# Side chains at the interface: a minibinder for a bacterial dehydratase

The surface we are looking at belongs to 3-hydroxyacyl-ACP dehydratase, an enzyme of fatty acid synthesis, here from Gammaproteobacteria. It combines a largely hydrophobic stretch of helix and strand with nearby aspartates and loops bearing aromatic rings. A helical minibinder of 67 residues covers it. Every structure and binding effect that follows, however reasonable, is computed rather than measured.

Here is the target: MSQCHTGDSVVLVLRLNPQLSDFKGHFPSYPILPGVTQIDWAVYFSQRILGTPTVFAGMDVIKFQEPIQPNQDVQLSLSWNGEKAKLHFCYTSEDEGNVVTHSSGRISLEVAQSPQACIHRG

And here is the starting binder: GLLLSMMEALSIAVRLFLKYRRQNGDFDVSMEAMIKEVERKMKESPNFKENFERFVKEFPYLFSLYQ

The binder's first helix lays M7, L10, V14, F17 and L18 across a patch that includes target V36, F56 and M59. Binder R21 forms salt bridges with target D22 and D40, and binder R22 also pairs with D40. From the second helix, binder F27 rests against target S21, D22 and P34, while the terminal loop runs past target G35. We compare each design with the baseline, meaning the best design so far.

## Y61E

With Y61E, recognition of the target is predicted to deteriorate. In the baseline, this loop tyrosine leans on target I32 and shares a backbone hydrogen bond with target G35. With glutamate, the binder cannot be placed reliably, perhaps because the loop, as it stands, depends on the ring's support. We keep tyrosine.

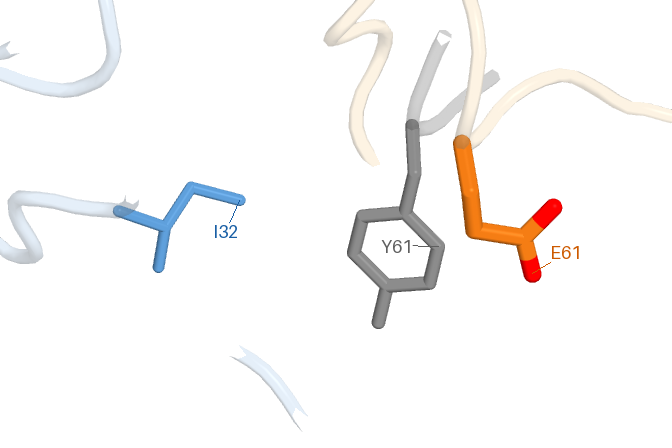
Y61E is overlaid on the earlier pose near target I32, with the old side chain gray, the new one orange and the target blue. Only one of the repeated predictions is pictured each time, with dashes for its possible hydrogen bonds; some don't hold up in repeat predictions, and the text doesn't count them.

## D26G

Per the model, D26G probably lowers affinity. Binder D26 lies in the loop before the second helix and only grazes target S21, yet the glycine design has no dependable placement. So faint a contact explains little, although glycine may loosen the loop. The baseline stands.

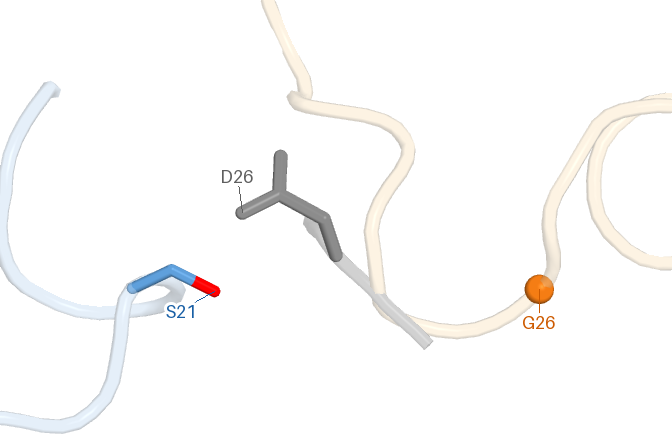
D26G is overlaid on the earlier pose beside target S21.

## S64L

The prediction for S64L is enhanced affinity. Serine, in the terminal loop, hydrogen bonds to target H26 and touches target F27. Leucine gives up that bond but touches both rings and reaches target I32 and P34. Binder L62 also gains a backbone hydrogen bond to target G35. This corner seems to reward nonpolar coverage, and the design becomes our baseline.

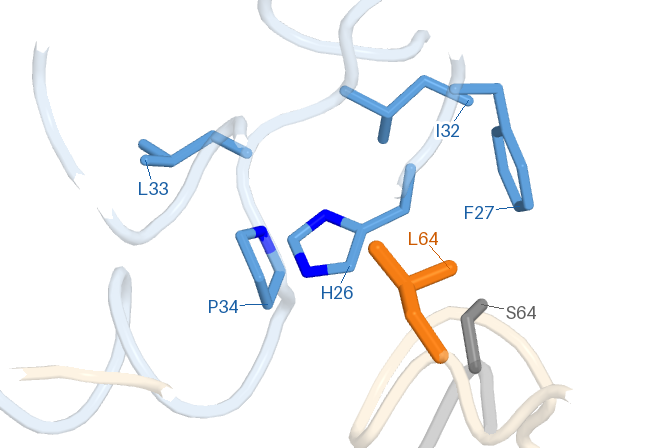
S64L appears among target H26, F27, I32, L33 and P34.

## Y61E, again

Made in the current binder, Y61E strengthens predicted binding. Tyrosine here offers just its backbone bond to target G35; glutamate keeps that and touches target F64. Binder F59 picks up target I62, though binder V14 loses target M59 and binder L64 loses target I32.

Notice that only S64L separates this design from the earlier Y61E. Plausibly, leucine secures the loop and makes the tyrosine ring dispensable. We carry E61 forward.

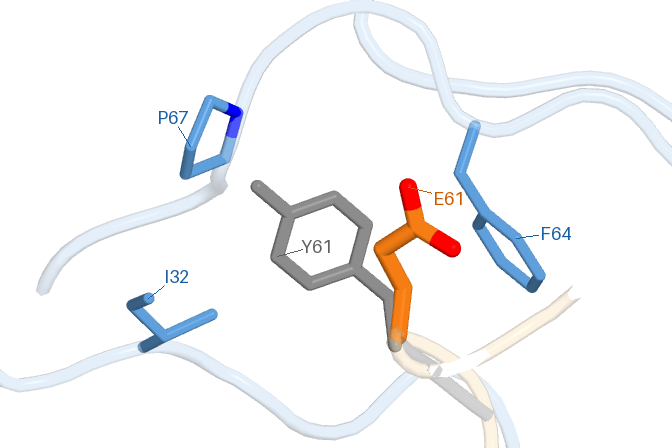
Y61E is shown with target I32, F64 and P67.

## Q67L

Should we make Q67L, recognition is expected to deteriorate sharply. The terminal glutamine has no lasting partner. Leucine brings a backbone hydrogen bond to target H26, and binder L65 engages target G35 and F64. But binder R21 loses its salt bridge to target D40, and binder F27 and F59 lose target H26 and I62, respectively. The tail's new contacts may come at the expense of more valuable ones, so Q67 stays.

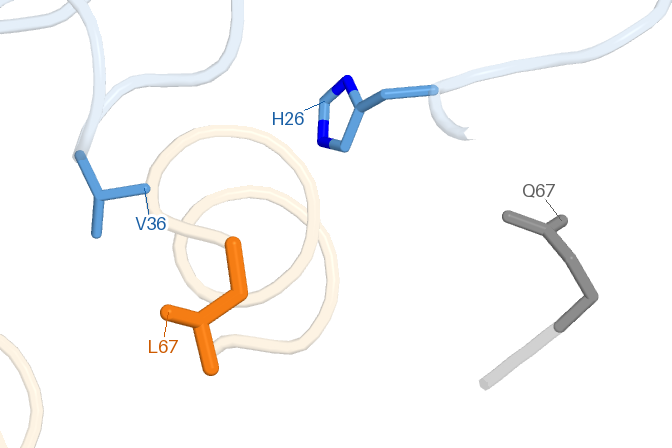
Q67L is shown near target H26 and V36, with the old binder overlaid on the new pose.

## L62M

According to the model, L62M probably boosts affinity. This loop residue keeps its backbone hydrogen bonds to target G35 and V36 and its contact with target F64. Methionine additionally reaches target I39, and binder L64 regains target I32. A longer, unbranched side chain seems to fit farther into this hydrophobic patch. M62 joins the baseline.

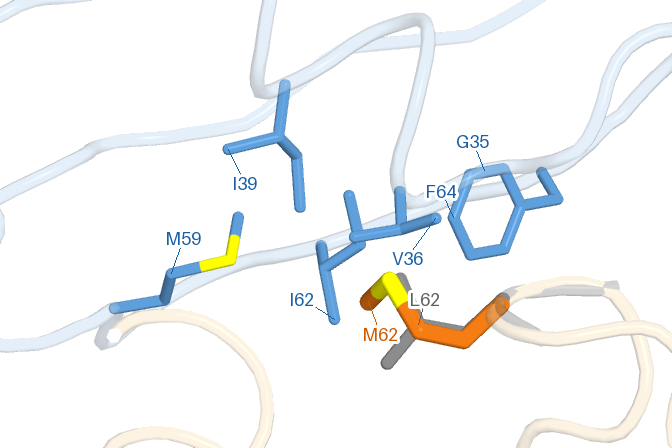
L62M sits among target G35, V36, I39, M59, I62 and F64.

## F63A

For F63A, the forecast is greatly reduced affinity. The loop phenylalanine rests against target V36, and with alanine the model finds no convincing arrangement of the complex. A methyl group presumably cannot cover the valine or brace the loop as a ring does. We retain F63.

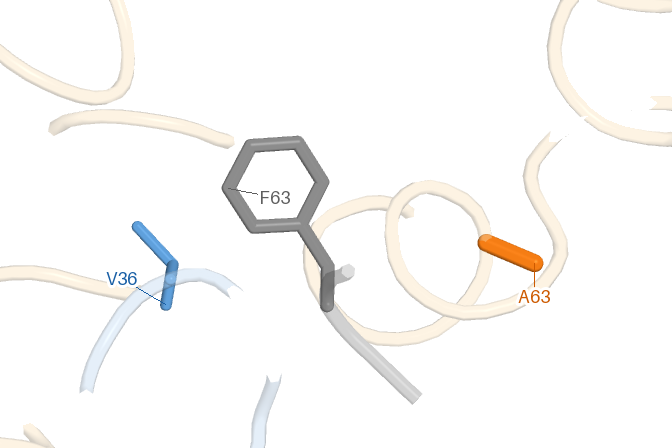
F63A is overlaid on the earlier pose next to target V36.

## R21W

R21W in the binder greatly weakens computed binding. Arginine reaches from the first helix to the carboxylates of target D22 and D40. Tryptophan is bulky and uncharged, and this design has no trustworthy placement. Lost charge pairing is a likely cause, possibly compounded by crowding. Arginine stays.

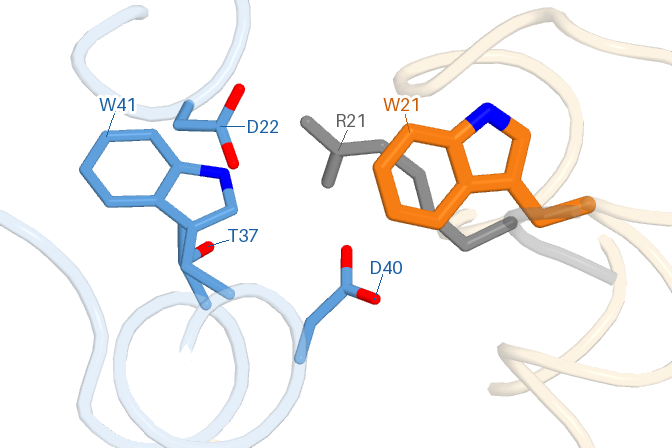
R21W is overlaid on the earlier pose near target D22, T37, D40 and W41.

## D28Y

If we introduce D28Y, predicted recognition falls steeply. Binder D28, on the second helix, forms a salt bridge with target K24. Tyrosine cannot supply that negative charge, and the binder's position becomes uncertain, suggesting that charge pairing matters here too. The baseline is unchanged.

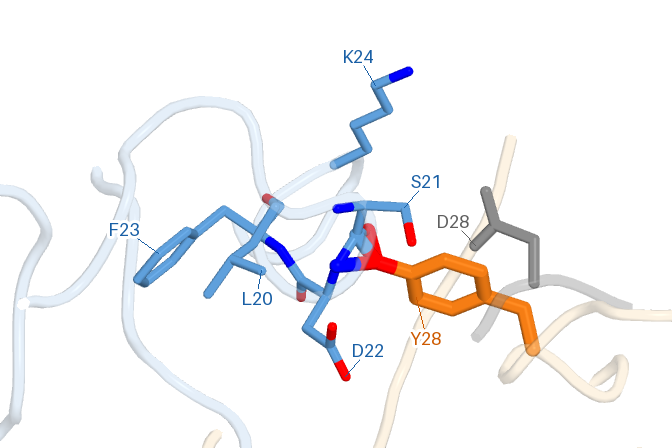
D28Y is shown beside target L20, S21, D22, F23 and K24.

## L10G

Per the model, L10G probably raises affinity. Leucine and glycine alike only brush target M59, but binder V14, F55 and M62 now all settle against that methionine. Glycine usually destabilizes a helix; here in the first helix, removing the side chain may let neighbouring residues close around M59. We carry G10 forward.

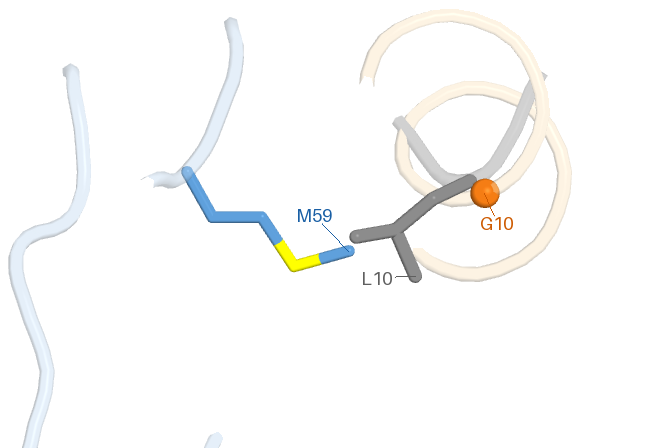
L10G is shown opposite target M59.

## R54K

The model's verdict on R54K is essentially unchanged affinity. Neither arginine nor lysine keeps contact with the target from this third-helix position, and the substitution preserves the positive charge. We stay with R54.

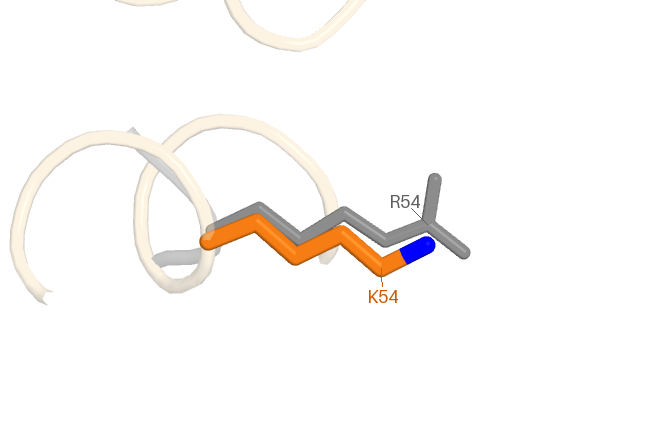
R54K is shown with no target residue close enough to draw.

## F63V

F63V in the binder weakens predicted binding. Where phenylalanine lies against target V36, valine only skims it. Binder V14 shifts from target V36 to I39, and binder L64 loses target F27. Together with the alanine design, this suggests that position 63 needs size as well as hydrophobicity. F63 remains.

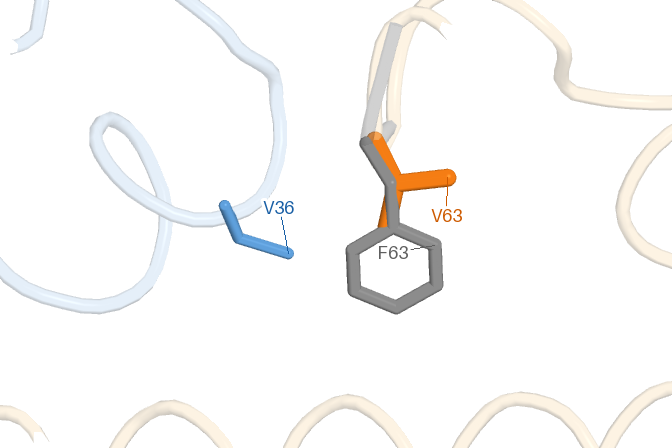
F63V is shown next to target V36.

## Q67S

Should we make Q67S, recognition is expected to continue much as before. Serine, like glutamine, finds no persistent partner on the target. Recalling leucine, we can infer that a polar residue suits this free end better than a greasy one. The baseline keeps glutamine.

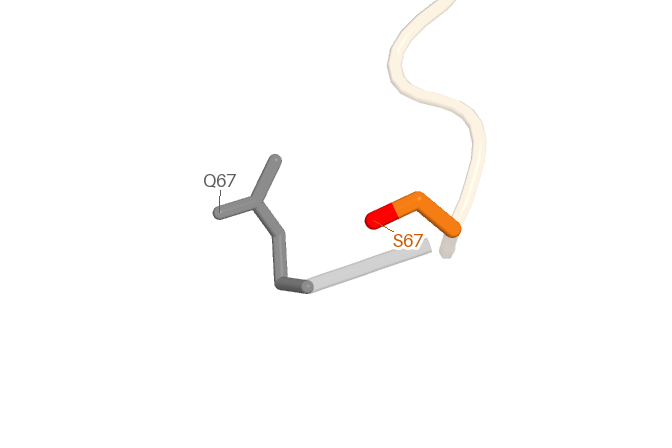
Q67S is shown with the old binder overlaid on the new pose and no target residue near enough to draw.

## F17N

By the model's estimate, F17N probably lowers affinity a great deal. Binder F17 meets target V36 from the first helix, as binder F63 does from the loop. With asparagine, no reliable binding geometry emerges. A small polar amide is presumably a poor cover for that valine, and we keep F17.

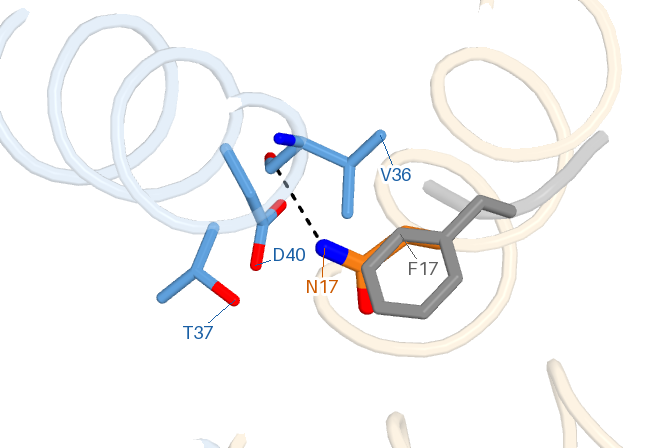
F17N is shown with target V36, T37 and D40.

## L64F

The prediction for L64F is roughly neutral for affinity. The new ring in the binder's loop preserves leucine's contacts with target H26, I32 and P34, but not with target F27. Either hydrophobic side chain appears adequate, with no evident return on extra bulk. Leucine stays.

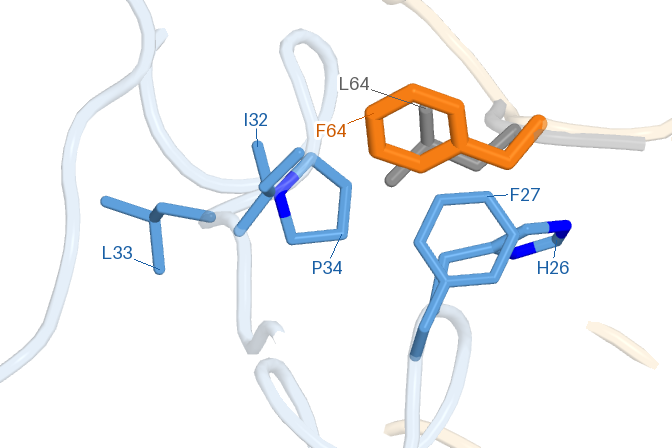
L64F appears among target H26, F27, I32, L33 and P34.

## S11T

S11T in the binder leaves modelled binding about as it is. Threonine keeps this first-helix position against target F56 and also touches target G58. Elsewhere, binder D26 gains a hydrogen bond to target S21, while binder F59 loses target F64. These changes may offset each other, and S11 remains.

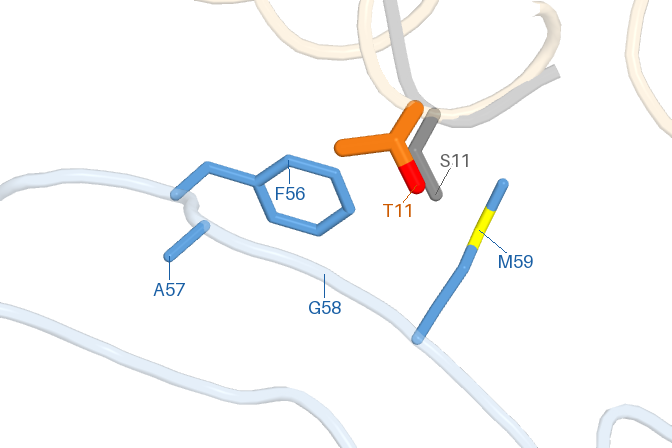
S11T is shown alongside target F56, A57, G58 and M59.

## F27Y

With F27Y in the binder, recognition is predicted to hold about steady. Both rings reach from the second helix to target S21, D22, H26 and P34, and the backbone hydrogen bond to S21 persists. The added hydroxyl seems to contribute little, so we keep phenylalanine.

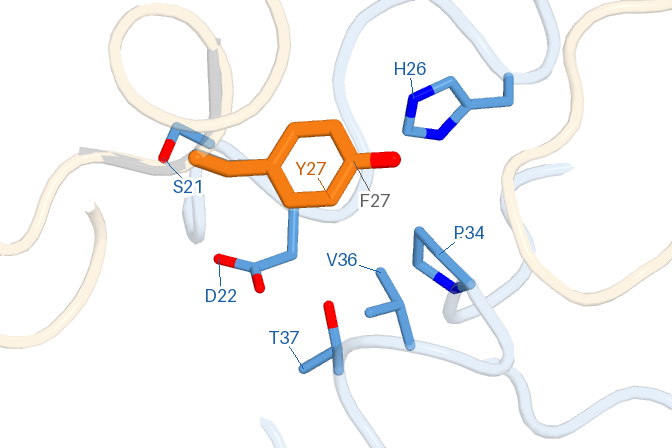
Binder F27Y is shown with target S21, D22, H26, P34, V36 and T37.

## R21H

Per the model, R21H probably reduces affinity. The salt bridges to target D22 and D40 give way to a hydrogen bond with D40. Binder F27 also stops resting against target S21, and binder L64 loses target H26. Histidine is shorter and mostly neutral, so this design, like the tryptophan one, points to a need for arginine's charge and reach. R21 stays.

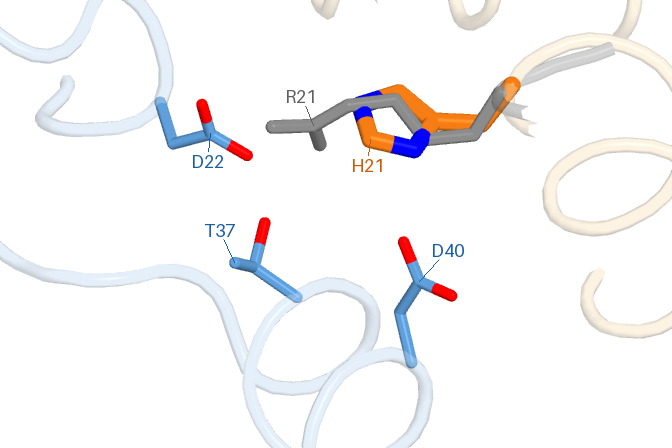
R21H is shown near target D22, T37 and D40.

## What this target wants from a binder

The best design of the series carries L10G/Y61E/L62M/S64L. It ranks far above the start in predicted binding, and its interface is modelled with confidence.

Its sequence is: GLLLSMMEAGSIAVRLFLKYRRQNGDFDVSMEAMIKEVERKMKESPNFKENFERFVKEFPEMFLLYQ

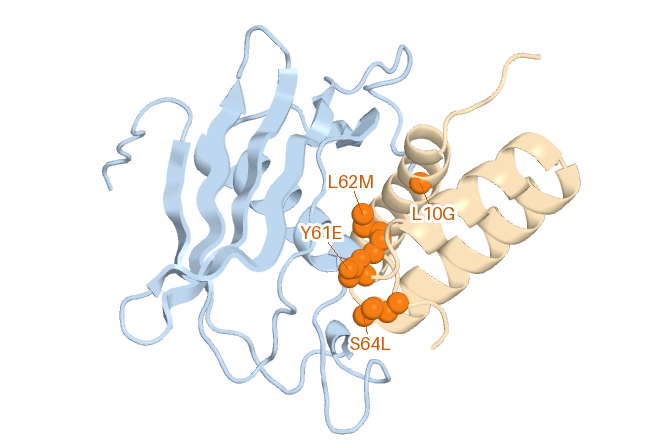
The whole final complex has the target in pale blue and the binder in pale orange, with side chains that differ from the start as orange spheres.

The predictions favor large hydrophobic side chains around target V36, supplied by binder F17 and F63. They also favor complementary charges, with binder R21 facing target D22 and D40, and binder D28 available to target K24.

In the terminal loop, they favor backbone hydrogen bonds to target G35 and V36, methionine at binder position 62 reaching target I39, and leucine or phenylalanine at position 64 covering target H26, I32 and P34. Glutamate at binder position 61 is preferred with L64 present and disfavored with S64. At position 10, glycine outranks leucine, apparently by making room around target M59.

The predictions tolerate conservative substitutions at binder positions 11, 27, 54 and 67. They argue against shrinking F17 or F63, removing the charge at 21 or 28, placing glycine at 26, or ending the chain in leucine. Above all, they favor judging each side chain by what happens across the interface, because a contact gained in one place can accompany losses in another.